A protein surface that sets exposed aromatic rings beside long, charged side chains poses an awkward chemical problem. The rings favor a nonpolar cover, the charges need water or a polar partner, and lysine and arginine offer both a greasy stem and a charged tip. The site considered here, on a DUF1330 domain-containing protein from Pseudomonadota, was such a surface, and the binder was a helical miniprotein of 93 residues. All structures and binding outcomes below were computed predictions, and none was measured in an experiment.

Target sequence: MSDKVYVIANFEISNSEEFRNYEKGFFGILKKHGGEFITFDDTPEKIEGEELKGRVAMWTFNSKNEFDSWYNDEEYQKLSKDHRHPNSVMHNLSVIKSLG

Starting binder: SLFENLTEEEKEEVAKIEEEAIEKLVEKYGLDREDAKAIVDLVVDMLERKDGLLDVEKLEKILDRIYKRDSELSPDERWNAGLKMVIFVENML

Computed backbone of the complex, before any changes:
């Protein structure tokens, strides 16, 4: 039985050079909360349905509690406020449960 | 692992290998030095939990596979290839 959760994000990057400052800080904070990055794709291929806009990224945590600790981390929120929010448009950020 | 408790000589050798990796990313793969250092730092952080020493030859093999598929890269694409390498190293651990 797994408590693991998956995080799916779809967002457009408007200033890629400045967005790198978010990317440079992202992995360390992710690791602090036991998160693992899975993949990202800047050009997802639509097969059916509505087209995604921009990057799709996926990462995971061992549980919803670790996701909450990461998302509410003051260091993460500062990184996000300083570098992600002004340089991107978030279209979807969702937490997905594993099969129980 | 054999390298969990590094001597001062081993720490100096690790620092030299890190500098070598940075220079390789700049010279062979065209990254800005600041970006190259950021990528190497991320890889080192991933390796520290697994008693991993930075192995420039292994990193070069990974990058050669990535760059062979994307032969003409913009600065953003070069940065993204570096991030893919970091993720690939993480997945190997």
């Amino acid at each position: 039985m797994s408590d693991k959760v998956y995080v799916i994000a779809n967002f457009e990057i408007s200033n890629s050079e400045e967005f790198r400052n978010y990317e440079k800080g992202f992995f360390g904070i992710l690791k602090k909360h036991g998160g693992e990055f899975i993949t990202f794709d800047d050009t997802p291929e639509k097969i059916e349905g509505e087209e995604l806009k921009g990057r799709v990224a996926m990462w995971t945590f061992n549980s919803k509690n670790e996701f909450d600790s990461w998302y509410n981390d003051e260091e993460y929120q500062k990184l996000s406020k300083d570098h992600r929010h002004p340089n991107s448009v978030m279209h979807n950020l969702s937490v997905i449960k594993s099969l129980g | 692992s054999l390298f969990e408790n590094l001597t001062e000589e081993e720490k100096e050798e690790v620092a030299k290998i890190e500098e070598e990796a940075i220079e390789k990313l700049v010279e062979k793969y065209g990254l800005d030095r600041e970006d190259a250092k950021a990528i190497v730092d991320l890889v080192v952080d991933m390796l520290e939990r697994k008693d991993g020493l930075l192995d420039v030859e292994k990193l070069e093999k990974i990058l050669d596979r990535i760059y062979k598929r994307d032969s003409e890269l913009s600065p953003d694409e070069r940065w993204n290839a570096g991030l893919k390498m970091v993720i690939f190293v993480e997945n190997m651990l």

In the starting model, the binder's fourth helix supplied most of the interface. Its Trp79, Leu83, Lys84 and Ile87 lay across target residues that included Glu23, Phe27, Phe37 and Phe40, while Asp76, Asn80 and Glu90 made polar contacts. From the second helix and the loop after it, Asp35, Ala38, Met46 and Arg49 reached a target helix bearing Arg20, Lys24 and Lys31.

The first trial, F3L/G52L, seemed favorable to predicted binding and was carried forward. Neither binder loop position touched the target consistently before or after, and binder Met46 lost its contact with target Lys31. The contacts therefore did not explain the gain, and neither edit could be credited alone.

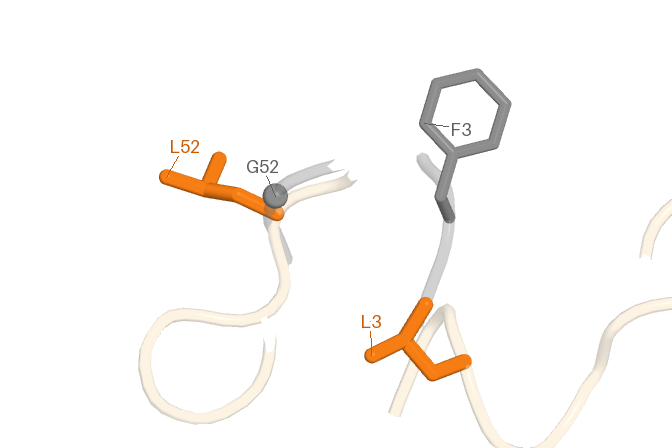
F3L/G52L, with the old binder laid onto the new pose; close-ups show old side chains in gray, new ones in orange and target residues in blue, though here none is near enough to draw. Dashes in these pictures mark polar contacts in a single prediction; the text counts only contacts that most of the models share.

Against the best design so far, A38Y/L83K/I87W was predicted to give a far poorer binder. Binder Ala38 had rested against target Lys24, Leu83 against Glu23 and Phe40, and Ile87 against Phe27, Phe37 and Phe40. The variant could not be placed reliably, so its contacts were unknown. Added bulk and a charge beside the aromatic rings were both plausible causes.

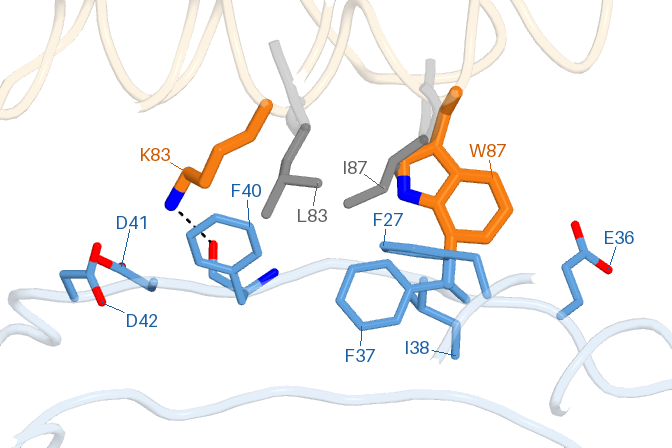
I87W and L83K, with target residues including Phe27, Phe37, Phe40 and Asp42.

The A38Y/I87W variant also performed far worse in the prediction, so the lysine was not needed for a large loss. Tyr38 made no lasting contact, and Trp87 left target Phe40 for Phe26 and Leu30 while keeping Phe27 and Phe37. The binder moved, bringing Leu52 and Leu53 onto the target helix but breaking the salt bridges from its Asp35 to Arg20 and Lys24. One or both new rings were probably too large for the original fit.

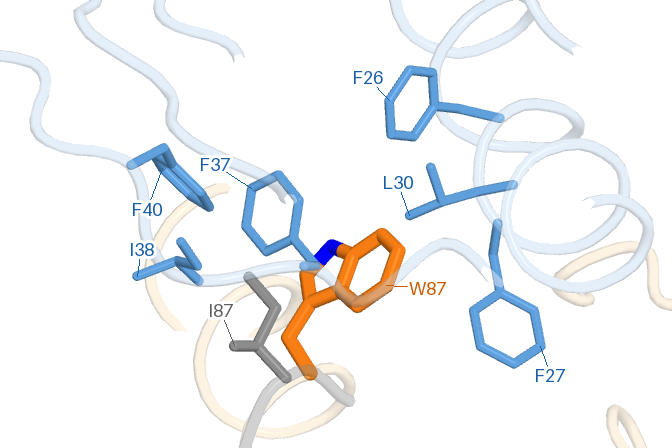
I87W among target Phe26, Phe27, Leu30, Phe37 and Phe40.

Predicted binding improved after I17T, and the edit was kept. Neither isoleucine nor threonine at this position in the binder's first helix engaged the target, yet the binder settled differently. Its Asp35 lost the salt bridges and Ala38 left target Lys24, while Met46 and Leu52 reached Gly28 and Leu47 reached Lys31. The smaller residue may have altered how the binder's helices sat together, an indirect effect that the contacts could not confirm.

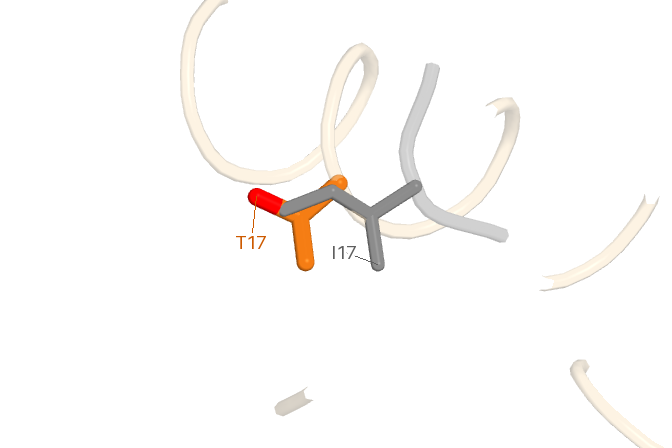
I17T, with the old binder laid onto the new pose and no target residue within drawing range.

L52M/E60K/I87L appeared strongly unfavorable to modelled binding. In the binder's third helix, Glu60 had formed a salt bridge with target Arg20, and lysine put a positive charge beside that arginine instead. Met52 kept target Gly28 but traded Lys32 for Lys31, binder Met46 left Gly28, and Leu87 met the same phenylalanines as isoleucine had. Charge repulsion was the most evident explanation, although it was not tested alone.

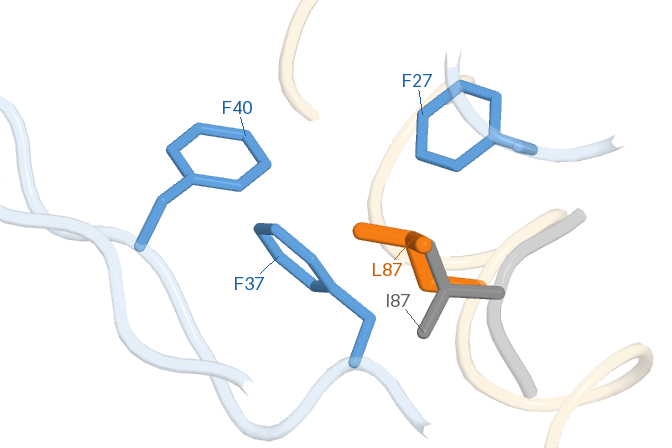
I87L beside target Phe27, Phe37 and Phe40.

P75S was predicted to leave binding essentially unchanged and was not adopted. Pro75, in the binder's fourth helix, had only grazed target Arg20, whereas serine made a hydrogen bond to it. An exposed hydrogen bond largely replaces one made with water, which may be why it earned nothing.

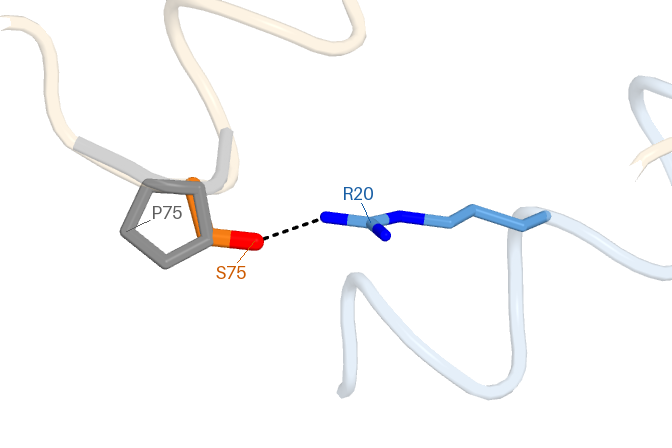
P75S beside target Arg20.

In the model, L52G/L53E/L83I performed far worse than the best design so far. Binder Leu52 had covered target Gly28 and Lys32, but glycine only brushed Lys24 and Gly28, and Met46 again left Gly28. Glu53 kept the leucine's contact with Lys24 and added a salt bridge, while Ile83 held Phe40 but exchanged Glu23 for Phe27. The new charge pair evidently did not offset the other changes, of which the loss of nonpolar cover was one likely cost.

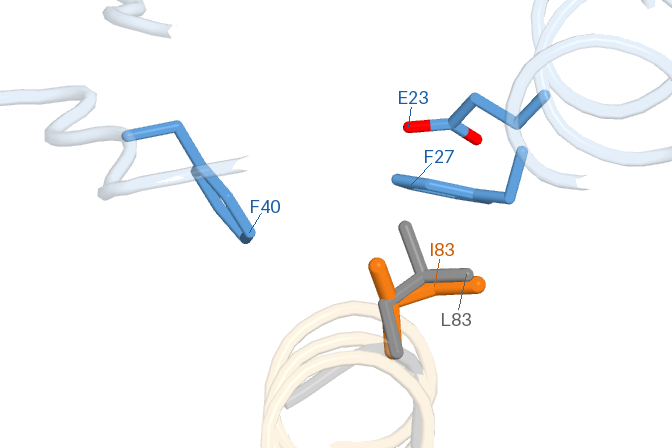
L83I with target Glu23, Phe27 and Phe40.

Computed binding deteriorated sharply after L54Q/E60D/K84M, and no trustworthy placement emerged. Binder Leu54 had lain against target Lys24, with a hydrogen bond between their backbones. Glu60 had paired with Arg20, and Lys84 had rested on Phe40. A more polar loop or an acid too short to reach the arginine might have been responsible, but the edits could not be separated.

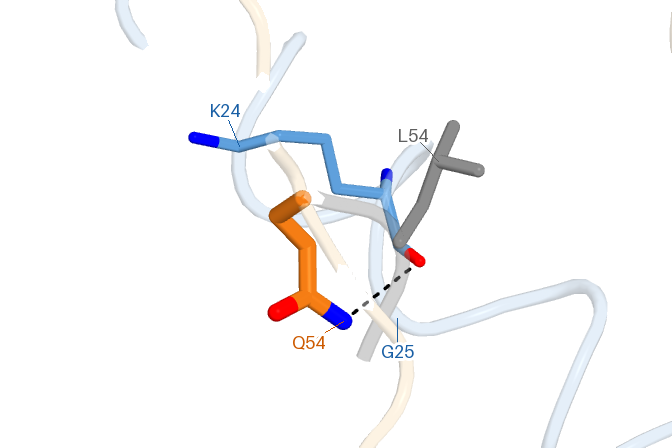
L54Q near target Lys24 and Gly25.

L47E, in the binder's second helix, seemed unfavorable to predicted binding. Glutamate preserved the leucine's contact with target Lys31 and added a salt bridge, while neighboring Met46 lost target Phe27 and Gly28. The charge pair may not have repaid the cost of drawing glutamate out of water, so this lysine appeared better served by a nonpolar neighbor.

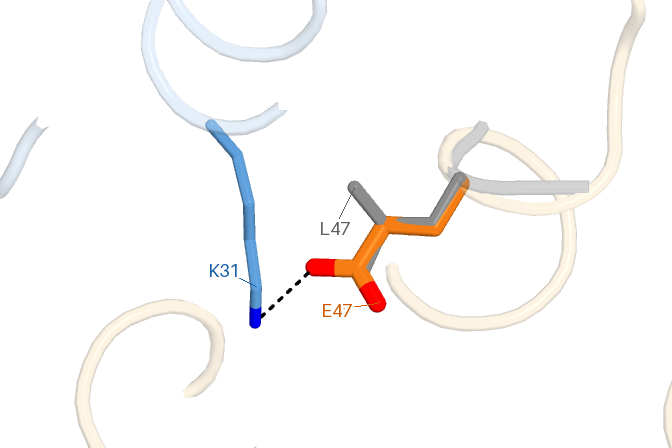
L47E beside target Lys31.

L54M/V56I/E90V was predicted to give a better binder and became the best design so far. Met54 preserved both the backbone hydrogen bond and the side-chain contact with target Lys24. Ile56, a carbon larger than valine, reached Arg20 as well as Lys24. Val90 retained the glutamate's contact and backbone hydrogen bond with Lys31, although both it and binder Met46 left Phe27. Better nonpolar cover for the basic side chains was a reasonable reading, but the gain belonged to the edits jointly.

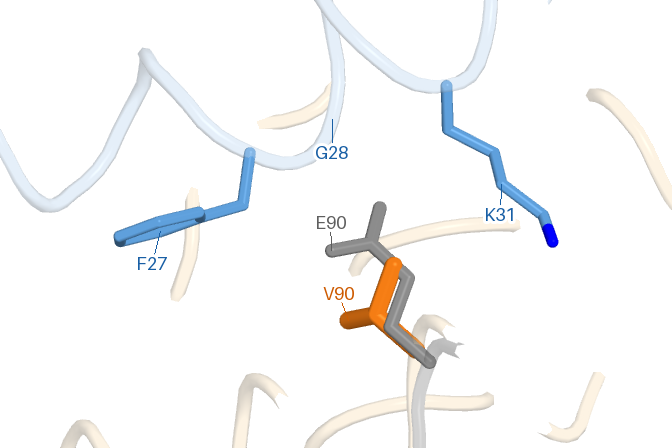
E90V with target Phe27, Gly28 and Lys31.

Against the target, the N80L/L83E variant performed far worse in the prediction. Leu80 still touched target Phe40 but could not make the asparagine's hydrogen bonds to Asp42 and Arg55. Glu83 gave up the leucine's contact with Phe40 and brought a negative charge close to Glu23. Binder Asp76 also lost its hydrogen bond to Ser16, and Val90 loosened from Lys31. Both edits seemed chemically mismatched, one removing a polar partner and the other adding repulsion.

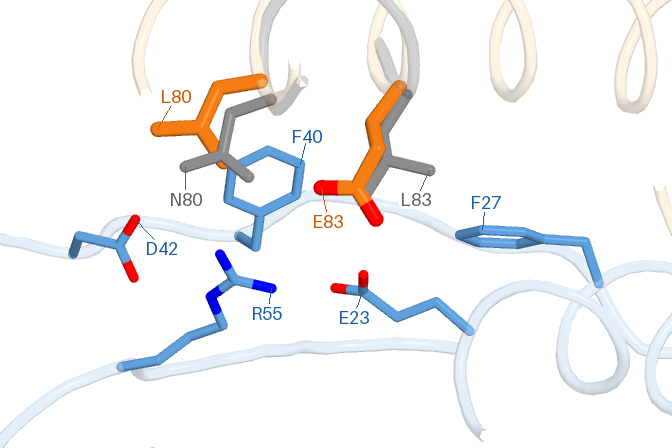
N80L/L83E with target Glu23, Phe27, Phe40, Asp42 and Arg55.

Modelled binding improved after V14L, which was retained. This position in the binder's first helix had no persistent contact with the target as either residue. Leucine favors helices more than valine does and may have steadied the fold, but the interface offered no explanation.

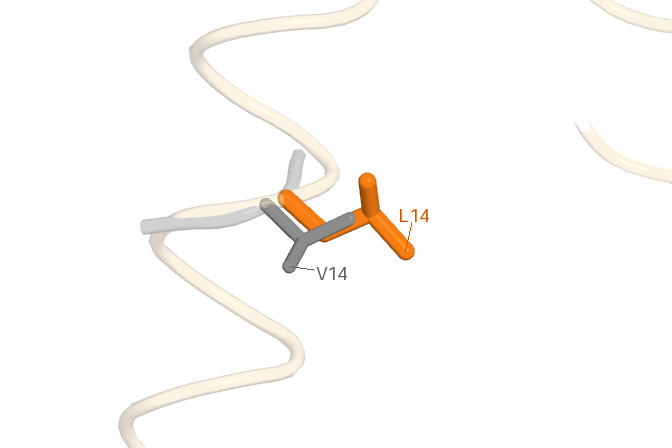
V14L, with no target residue close enough to be drawn.

I56E seemed inconsequential for predicted binding, so isoleucine stayed. It had lain against target Arg20 and Lys24, and glutamate replaced those contacts with a salt bridge to Lys24. At this position, pairing with a charged tip appeared to be worth about as much as covering the stems.

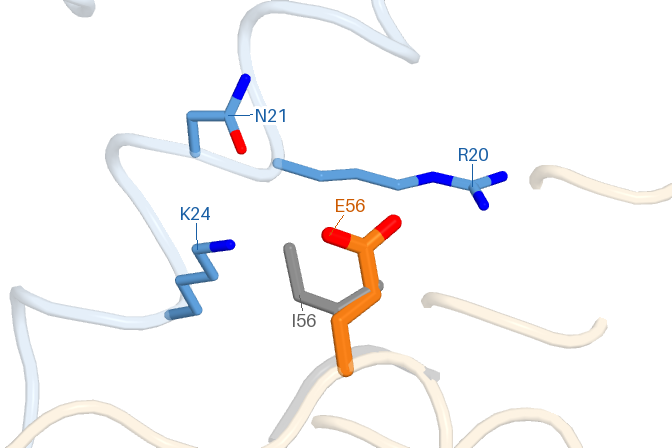
I56E with target Arg20, Asn21 and Lys24.

Against the best design so far, I56F/V90Q was predicted to give a much poorer binder. Phe56 met target Arg20 and Lys24, as isoleucine had. Gln90 kept the backbone hydrogen bond to Lys31, lay against Lys31 and Phe27, and added a hydrogen bond to the Phe27 backbone. These richer contacts did not account for the loss, though either larger side chain may have strained the fit.

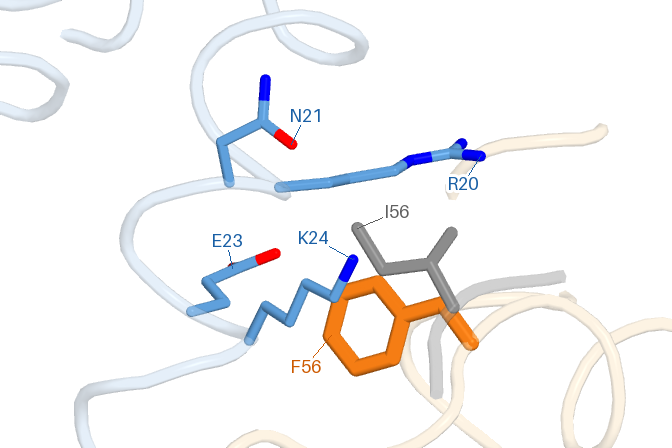
I56F with target Arg20, Asn21, Glu23 and Lys24.

The L53N/L93I variant performed on par with the best design so far in the model and was set aside. Asn53 lay against target Lys24 as leucine had, and the binder's terminal residue only skimmed Lys31 in either form. Loop position 53 thus seemed able to accept a small polar side chain.

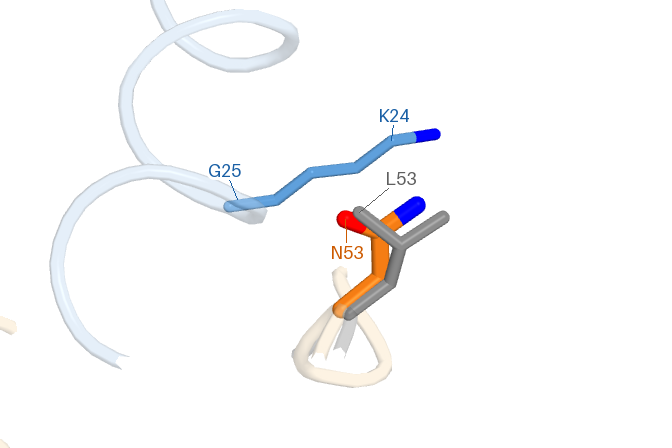
L53N beside target Lys24 and Gly25.

Predicted binding deteriorated after L2E/V90T/N91K. Binder Leu2 had rested against target Lys31 and Lys32, but glutamate engaged neither, despite its complementary charge. Thr90 kept the backbone hydrogen bond to Lys31, and Lys91, like asparagine, touched Glu36 and bonded to the Phe37 backbone. Elsewhere, binder Met46 regained Gly28 and Ile56 left Arg20. Losing the leucine's cover was a plausible cause, though not an isolated one.

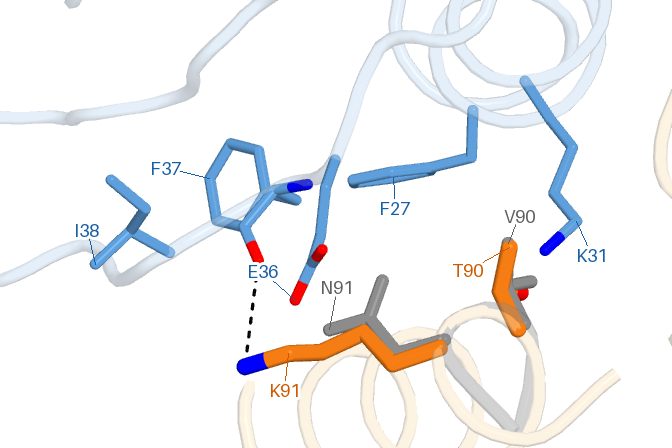
V90T and N91K with target Phe27, Lys31, Glu36, Phe37 and Ile38.

D76L appeared inconsequential for computed binding and was not kept. Binder Asp76 had made a hydrogen bond to target Ser16 and a salt bridge with Arg20, whereas leucine made only glancing contact with Ser16 and Asp42. Those polar bonds probably contributed little net strength, perhaps because binder Glu60 also paired with the arginine.

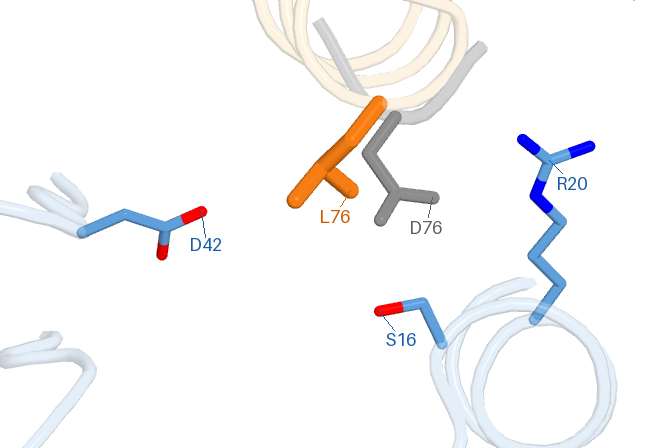
D76L with target Ser16, Arg20 and Asp42.

L52Q was predicted to leave the binder poorer than the best design so far. Glutamine stayed on target Gly28 but lost the leucine's contact with Lys32. Glycine leaves an open spot on a helix, and a branched nonpolar side chain probably suited that spot and the nearby lysine stem better than an amide did.

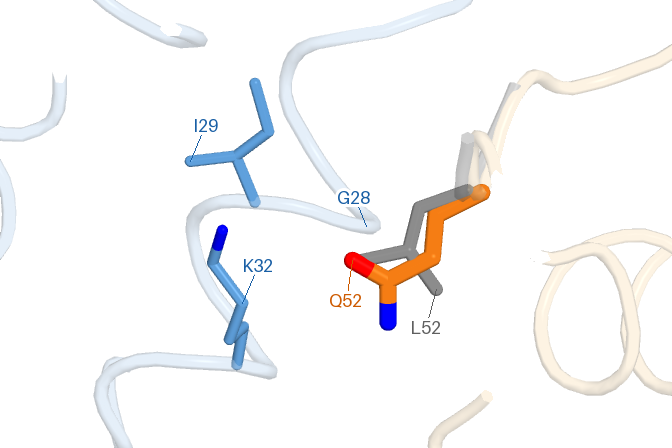
L52Q with target Gly28, Ile29 and Lys32.

The best design overall carried F3L/V14L/I17T/G52L/L54M/V56I/E90V. It was predicted to bind far better than the starting binder, with a confidently modelled interface.

Final binder: SLLENLTEEEKEELAKTEEEAIEKLVEKYGLDREDAKAIVDLVVDMLERKDLLMDIEKLEKILDRIYKRDSELSPDERWNAGLKMVIFVVNML

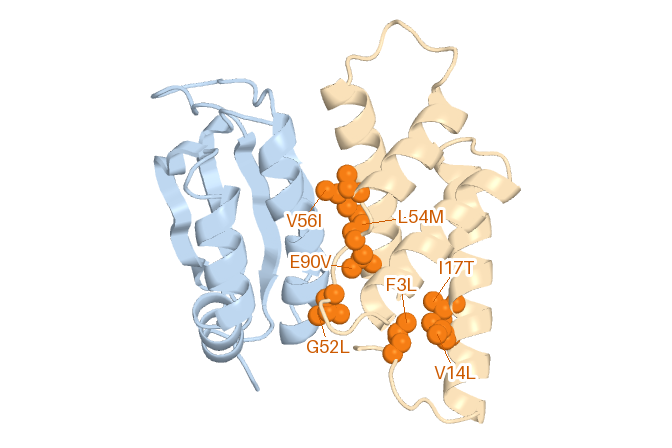
The final complex, with the target in pale blue, the binder in pale orange and the side chains that differ from the start as orange spheres.

The predictions favored a binder that covered the target's Phe27, Phe37 and Phe40 with medium-sized aliphatic residues, here Leu83 and Ile87. Around them, binder Trp79 met Arg20 and Glu23, Lys84 lay on Phe40, Asn80 gave Asp42 and Arg55 a polar partner, and Asn91 bonded to the Phe37 backbone. Along the target's basic helix, the predictions favored mostly nonpolar cover: binder Leu47 and Leu52, each supported by a single edit, together with Leu2, Met54, Ile56 and Val90. An acid at binder position 60 complemented Arg20. Positions 53, 56, 75 and 76 tolerated the changes in polarity tried there, and edits at 14 and 17 helped without touching the target.

The predictions disfavored polar replacements for Leu47 and Leu52. On the evidence of combined edits, they also disfavored large rings at binder positions 38, 56 and 87, a charge at 83, a positive charge facing Arg20, and the loss of Asn80's hydrogen bonds. An added salt bridge or hydrogen bond was not by itself enough to improve predicted binding to this surface.